The target is phosphoserine phosphatase.

Target sequence: MSSSPYTLVLQAPLLSASPLAAVAELSGTTDIERVSDSVARLHGVDPARRADIVAYCEQHGLDAAFVPSGRRFADFGLVVSDMDSTLITIECIDEIADMVGVKHLVAEVTERSMRGELDFTASLKERVALLAGLEESALETVYRERVRLTPGADTLLAACKANGVRFMLVSGGFTFFTERLKAELGLDYAFANVLEVADGKLTGRVKGDIVDANAKARLLMEVRQELGLAPDQVIAMGDGANDLKMLAEAGLGVAYKAKPVVRAQADVALNHVGLEGVVNLFA

Starting minibinder: QARRDSPAYRERKRAFANIASDLDEAISSGLNREQVRRFAEALREFRDDELLWDQLLEYLSEYIERYDGENRELVRELREALEALLEQ

Co-folded model of the target and the binder:
Amino acid sequence: MSSSPYTLVLQAPLLSASPLAAVAELSGTTDIERVSDSVARLHGVDPARRADIVAYCEQHGLDAAFVPSGRRFADFGLVVSDMDSTLITIECIDEIADMVGVKHLVAEVTERSMRGELDFTASLKERVALLAGLEESALETVYRERVRLTPGADTLLAACKANGVRFMLVSGGFTFFTERLKAELGLDYAFANVLEVADGKLTGRVKGDIVDANAKARLLMEVRQELGLAPDQVIAMGDGANDLKMLAEAGLGVAYKAKPVVRAQADVALNHVGLEGVVNLFA
Amino acid sequence: QARRDSPAYRERKRAFANIASDLDEAISSGLNREQVRRFAEALREFRDDELLWDQLLEYLSEYIERYDGENRELVRELREALEALLEQ
């Protein structure tokens, strides 16, 4: 019998018996707990088998995570999440640009950034400048009509509330959206960039300090310390390279439908299930 | 293998995350050959993590396949330098 302190958590929208049996065989454990139609736990697995198990799961639409055995969701004190393409399904600036007919111009700025012509701050400022003159009420329309929670976000948020786990939203996006989400969902913290408004219209400028990769990591650490939590009591979630530093400062970094480099660094990758998959990692 | 929740393991993960984040920003700001050498050297210590290395190379390959220009050639040079580290 393996004496490993790790549990392998398998998830899929529907976890069929055949893939489960295949992973069980790769893992070498006989201690298998099927939790539901979408979740199974294989206890006492050897992390040396991780590469073969992850390769199989990637080919067969399974999310595989090695977690310390016996951890409970209630053992955490803080969940920190990026907004765009993580807590919500969209990129807010792209939806704003689409609504006002400047999506092609925003895409052109993105192309220049990808060619190495604009850093994050410069790219953000140029994209925001394209929104100058837009009525602030149009942002309310985007929020109402286009912002949707990522599948399983409601389950994750409910689990946070039920277990006394605080929830922090941190975003390179805009306070117009993060503050509304905070109020609507009852979040504990929200941080983002401030769009400047004059006479009910966007000026095309960002006010104050920019929330970049360094800022996300710093804000996570500041809130954790304010709450008196150890690093291993924090979960962080994101999808992009600008989340890498933040994920690394958390006790558990979760890559949600993320870029390869983010998946490689994170403790957990969720590619096939919703955000309920974070709660399902724990007994 | 070292315990994945140890302080040493976490510090190693933090180090990689910082280098990868800085690389992503440098690609956006425009690479130069001095940076290519510095990133290749900084990433050397992570070549023994097979999954990490494969996904790092995939990240660079996706950039090379999608984008054009001078920055593409420097990203290609970095990918080649990282591949060469596997041969040592």

All structures and effects described here come from computation, and none was measured in an experiment.

## Variant 1: R3W+E25Y+L52F

R3W+E25Y+L52F ranks lower than the starting sequence. Binder R3, in the N-terminal loop, only grazes target Y6, whereas W3 spreads across target residues including P68, F76 and L252. Y25 rests on target D119, removing a like-charge pairing. However, F52 gives up leucine's contact with target A264, and binder F16 loses target V261. These losses may outweigh the gains, though no single change can be blamed.

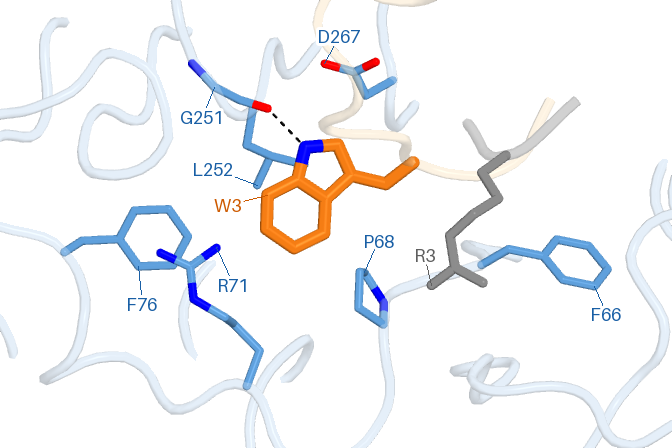
R3W near target P68, F76 and L252, with the old binder overlaid on the new pose (old side chain gray, new orange, target blue). Here and below, any dashes link polar atoms that lie close in one sampled model; the text goes by what most predictions agree on, which may be fewer bonds.

## Variant 2: R10M

R10M ranks about level with the parent sequence and is not kept. In binder helix 1, arginine and methionine both just brush target P231 and E249 to G251, suggesting that this peripheral position can do without a positive charge.

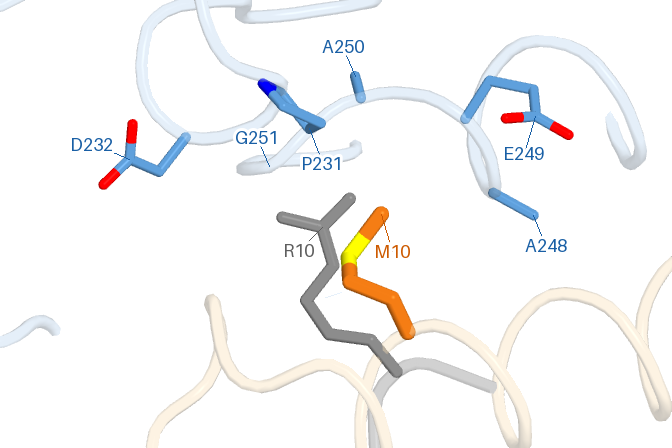
R10M beside target P231, E249 and G251.

## Variant 3: I27N

The calculation strongly disfavors I27N. Binder I27, in helix 1, makes only slight contact with target S113 and G116, and the variant cannot be placed reliably. Those light contacts do not explain the drop; asparagine may weaken the helix or its hydrophobic packing.

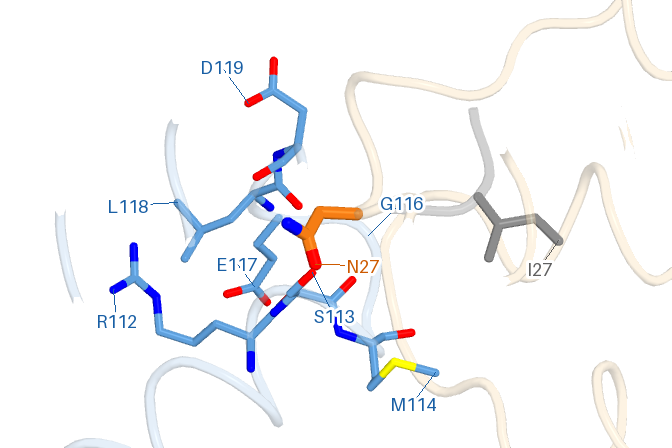
I27N overlaid on the earlier pose, near target S113 and G116.

## Variant 4: L52A

L52A ranks far lower. Position 52, in binder helix 3, still meets target A264, but binder F16 loses target V261 and binder A17 loses target Q265. Leucine's bulk probably helps seat both helices against this patch.

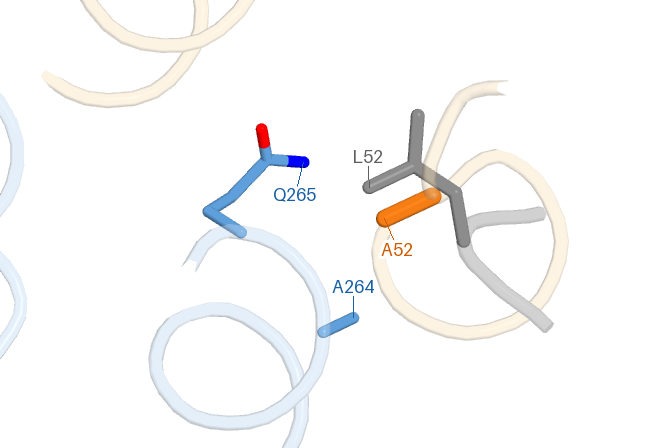
L52A next to target A264 and Q265.

## Variant 5: Y59S

Y59S ranks higher and becomes the parent sequence. The serine, in binder helix 3, keeps tyrosine's contact with target V261 and adds a hydrogen bond to its backbone. Binder L52 now reaches target Q265, and binder E62 reaches target P260. The smaller side chain may let the helix settle more snugly.

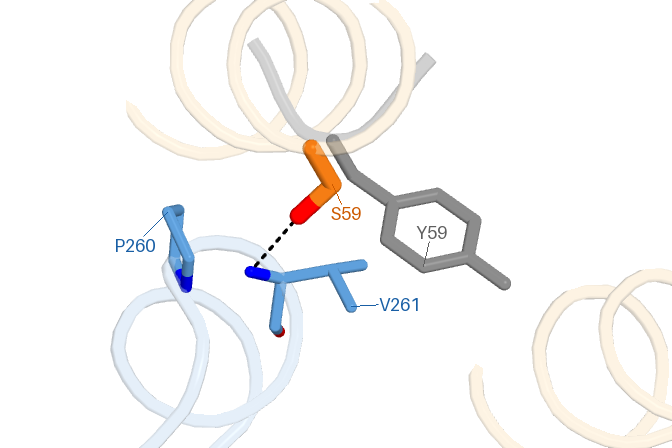
Y59S alongside target P260 and V261.

## Variant 6: A17N

With A17N, the design ranks far below the parent sequence. Binder A17, in helix 1, nestles against target L244 and Q265, while the asparagine variant has no dependable pose. A larger, polar side chain probably fits poorly where the helices approach so closely.

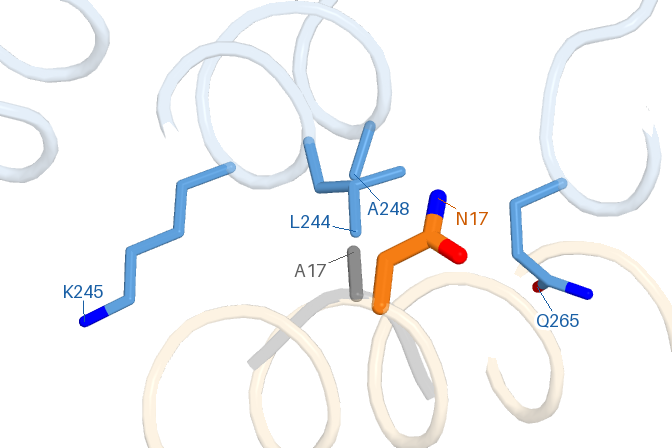
A17N facing target L244 and Q265.

## Variant 7: L52W

L52W is disfavored. Like leucine, the tryptophan contacts target A264 and Q265, and it adds a hydrogen bond to the A264 backbone. Yet binder F16 loses target V261, binder L51 loses target V54, and binder Q55 loses its hydrogen bond to target E58. The large ring seems to displace its neighbors.

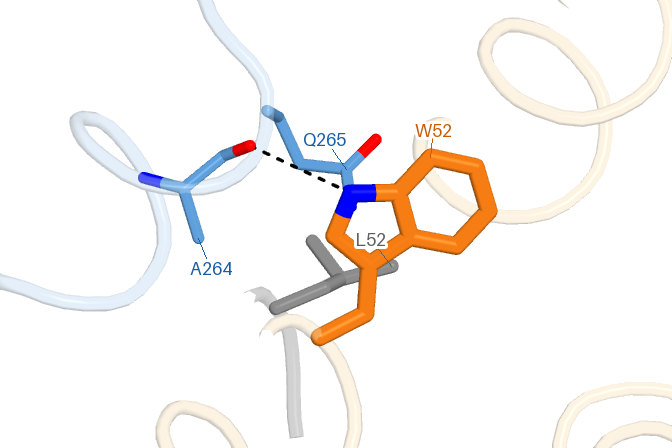
L52W beside target A264 and Q265.

## Variant 8: R10E

R10E drops far down the ranking. In the current parent sequence, binder R10 hydrogen-bonds to the backbone of target G251, whereas glutamate only skims target A248. The salt bridge from binder R14 to target E249 also disappears. Since neutral methionine is tolerated, the likely problem is negative charge near an acidic surface.

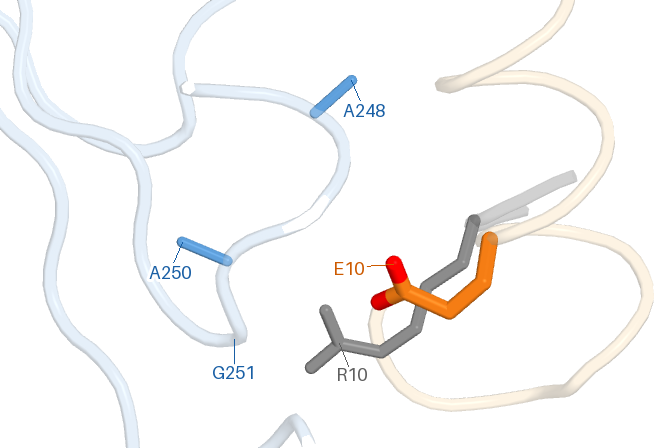
R10E near target A248, A250 and G251.

## Variant 9: L52H

The calculation ranks L52H far lower. Leucine lies against target A264 and Q265, but with histidine the binder's placement is uncertain. Together with the alanine and tryptophan results, this suggests a need for a medium-sized aliphatic side chain.

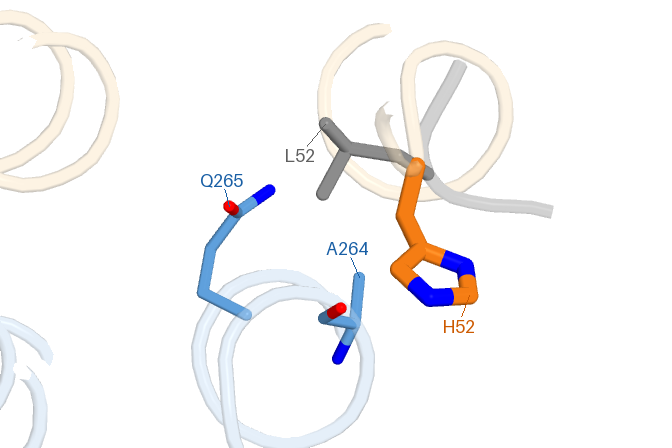
L52H by target A264 and Q265.

## Variant 10: Q55Y

Q55Y is favored and is carried forward with Y59S. In binder helix 3, tyrosine preserves glutamine's hydrogen bond to target E58 and its contacts with target P260 and A264, while also lying against target E58 and R263. The ring probably covers this surface more fully while its hydroxyl does the polar work. Binder E58 gains a salt bridge to target R263, though binder S59 loses its hydrogen bond.

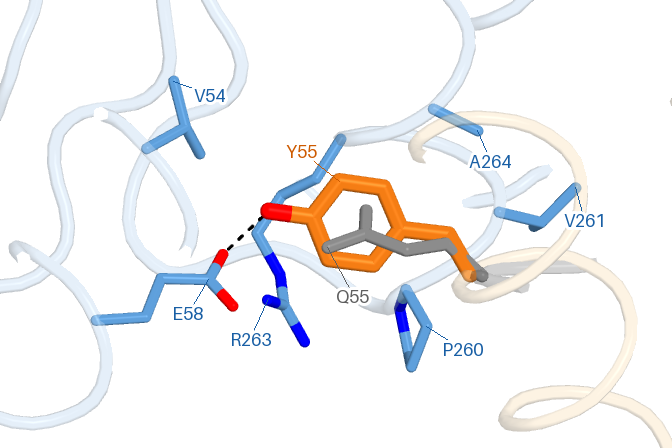
Q55Y among target E58, P260, R263 and A264.

## Variant 11: F16M

F16M ranks far lower than the parent sequence. Binder F16, in helix 1, covers target V261, A264 and Q265, while methionine makes only glancing contact with Q265. Binder A17, L51 and Y55 also lose contacts, so the broad, rigid ring appears to support the surrounding interface.

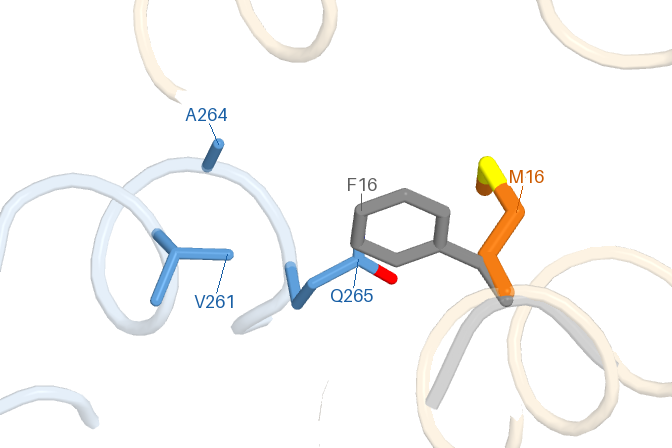
F16M opposite target V261, A264 and Q265.

## Variant 12: S21Y+S28R+E58Q

S21Y+S28R+E58Q ranks higher, and all three changes join the parent sequence. In binder helix 1, S21 contacts target L244 and K245, whereas Y21 extends across target A213, N242 and K245. R28 keeps serine's backbone hydrogen bond to target L118, adds hydrogen bonds to target S113 and the E117 backbone, and rests against target D119, whose charge should suit arginine.

In helix 3, binder Q58 stays on target P260 but gives up the salt bridge to target R263. Binder D22 also loses its bridge to target K245. The wider reach of helix 1 may compensate, but the individual contributions cannot be separated.

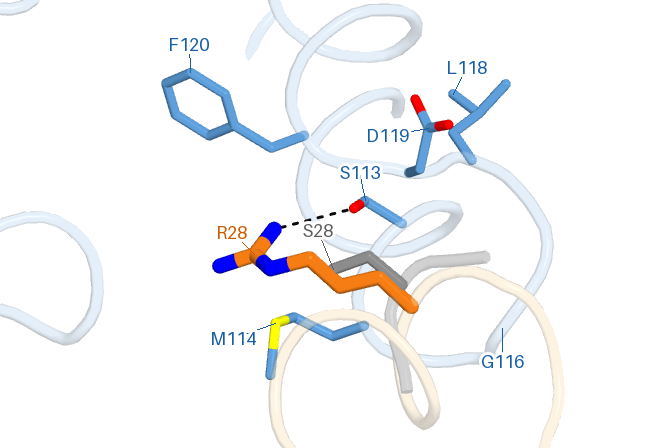
S28R near target S113, L118 and D119.

## Variant 13: K13L+Y63F+R66T

K13L+Y63F+R66T is heavily disfavored, and no reliable pose emerges. In the parent sequence, K13 in binder helix 1 forms a salt bridge with target D267 and a hydrogen bond to the target A250 backbone. Y63 in binder helix 3 hydrogen-bonds to the target M114 backbone, while binder R66 has no consistent partner. Leucine and phenylalanine side chains cannot make these bonds, which plausibly explains the drop, although no change is tested alone.

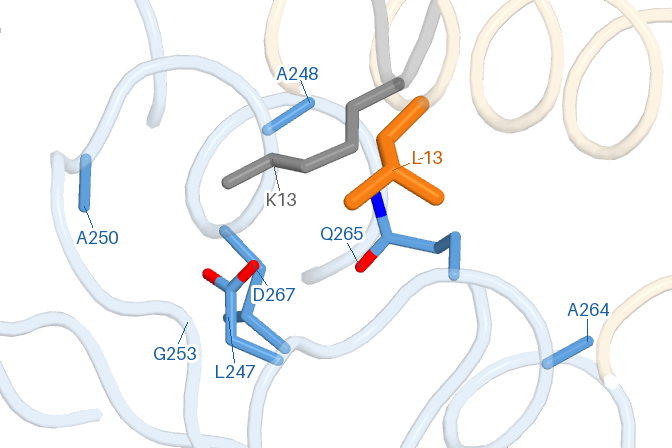
K13L overlaid on the earlier pose, near target A248, A250 and D267.

## Variant 14: R14E

R14E ranks lower. Binder R14, in helix 1, forms a salt bridge with target E249, and glutamate puts a like charge there instead, probably turning attraction into repulsion. Binder L52 also loses contact with target A264.

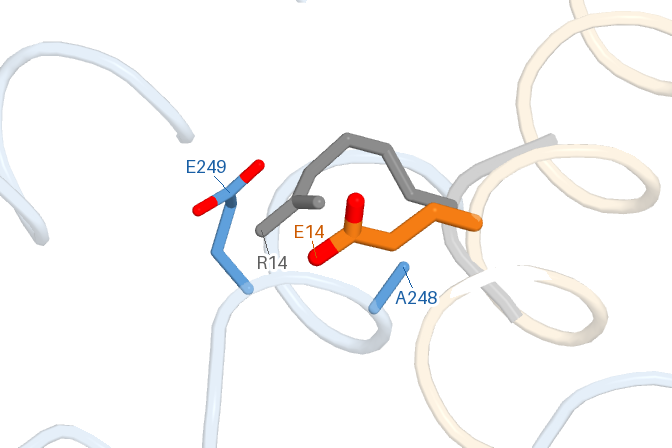
R14E next to target A248 and E249.

## Final design

The best design is variant 12, which carries S21Y+S28R+Q55Y+E58Q+Y59S. It ranks far above the starting sequence, and its interface is predicted with confidence.

Final sequence: QARRDSPAYRERKRAFANIAYDLDEAIRSGLNREQVRRFAEALREFRDDELLWDYLLQSLSEYIERYDGENRELVRELREALEALLEQ

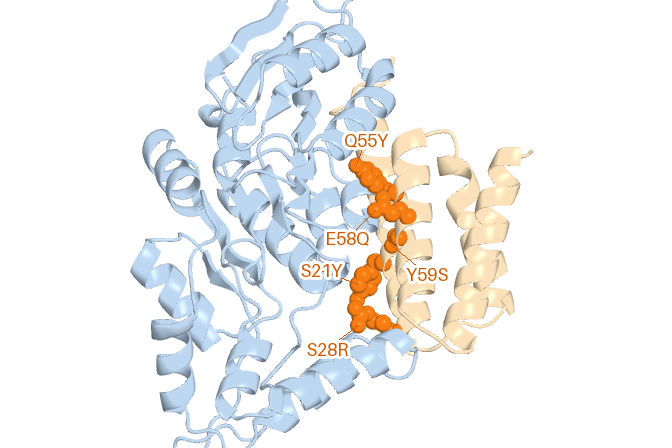
The final complex, with the target pale blue, the binder pale orange and side chains that differ from the start as orange spheres.

## What the target wants

The predictions favor a close fit against target P260 to Q265 and neighboring L244. On the binder, that means an aromatic ring at 16, alanine at 17, leucine at 52, tyrosine at 55 and a small serine at 59. They disfavor methionine at 16, asparagine at 17 or 27, and alanine, histidine or tryptophan at 52.

Near target E249 and D267, the predictions favor keeping binder K13 and R14 and avoiding acidic side chains at binder positions 10 and 14. Toward target S113 to D119, the favored design uses binder R28 and Y63 for hydrogen bonds, with binder Y21 reaching target N242 and K245. The evidence for K13, Y21, R28, Q58 and Y63 comes only from combined changes, so their individual roles are less certain.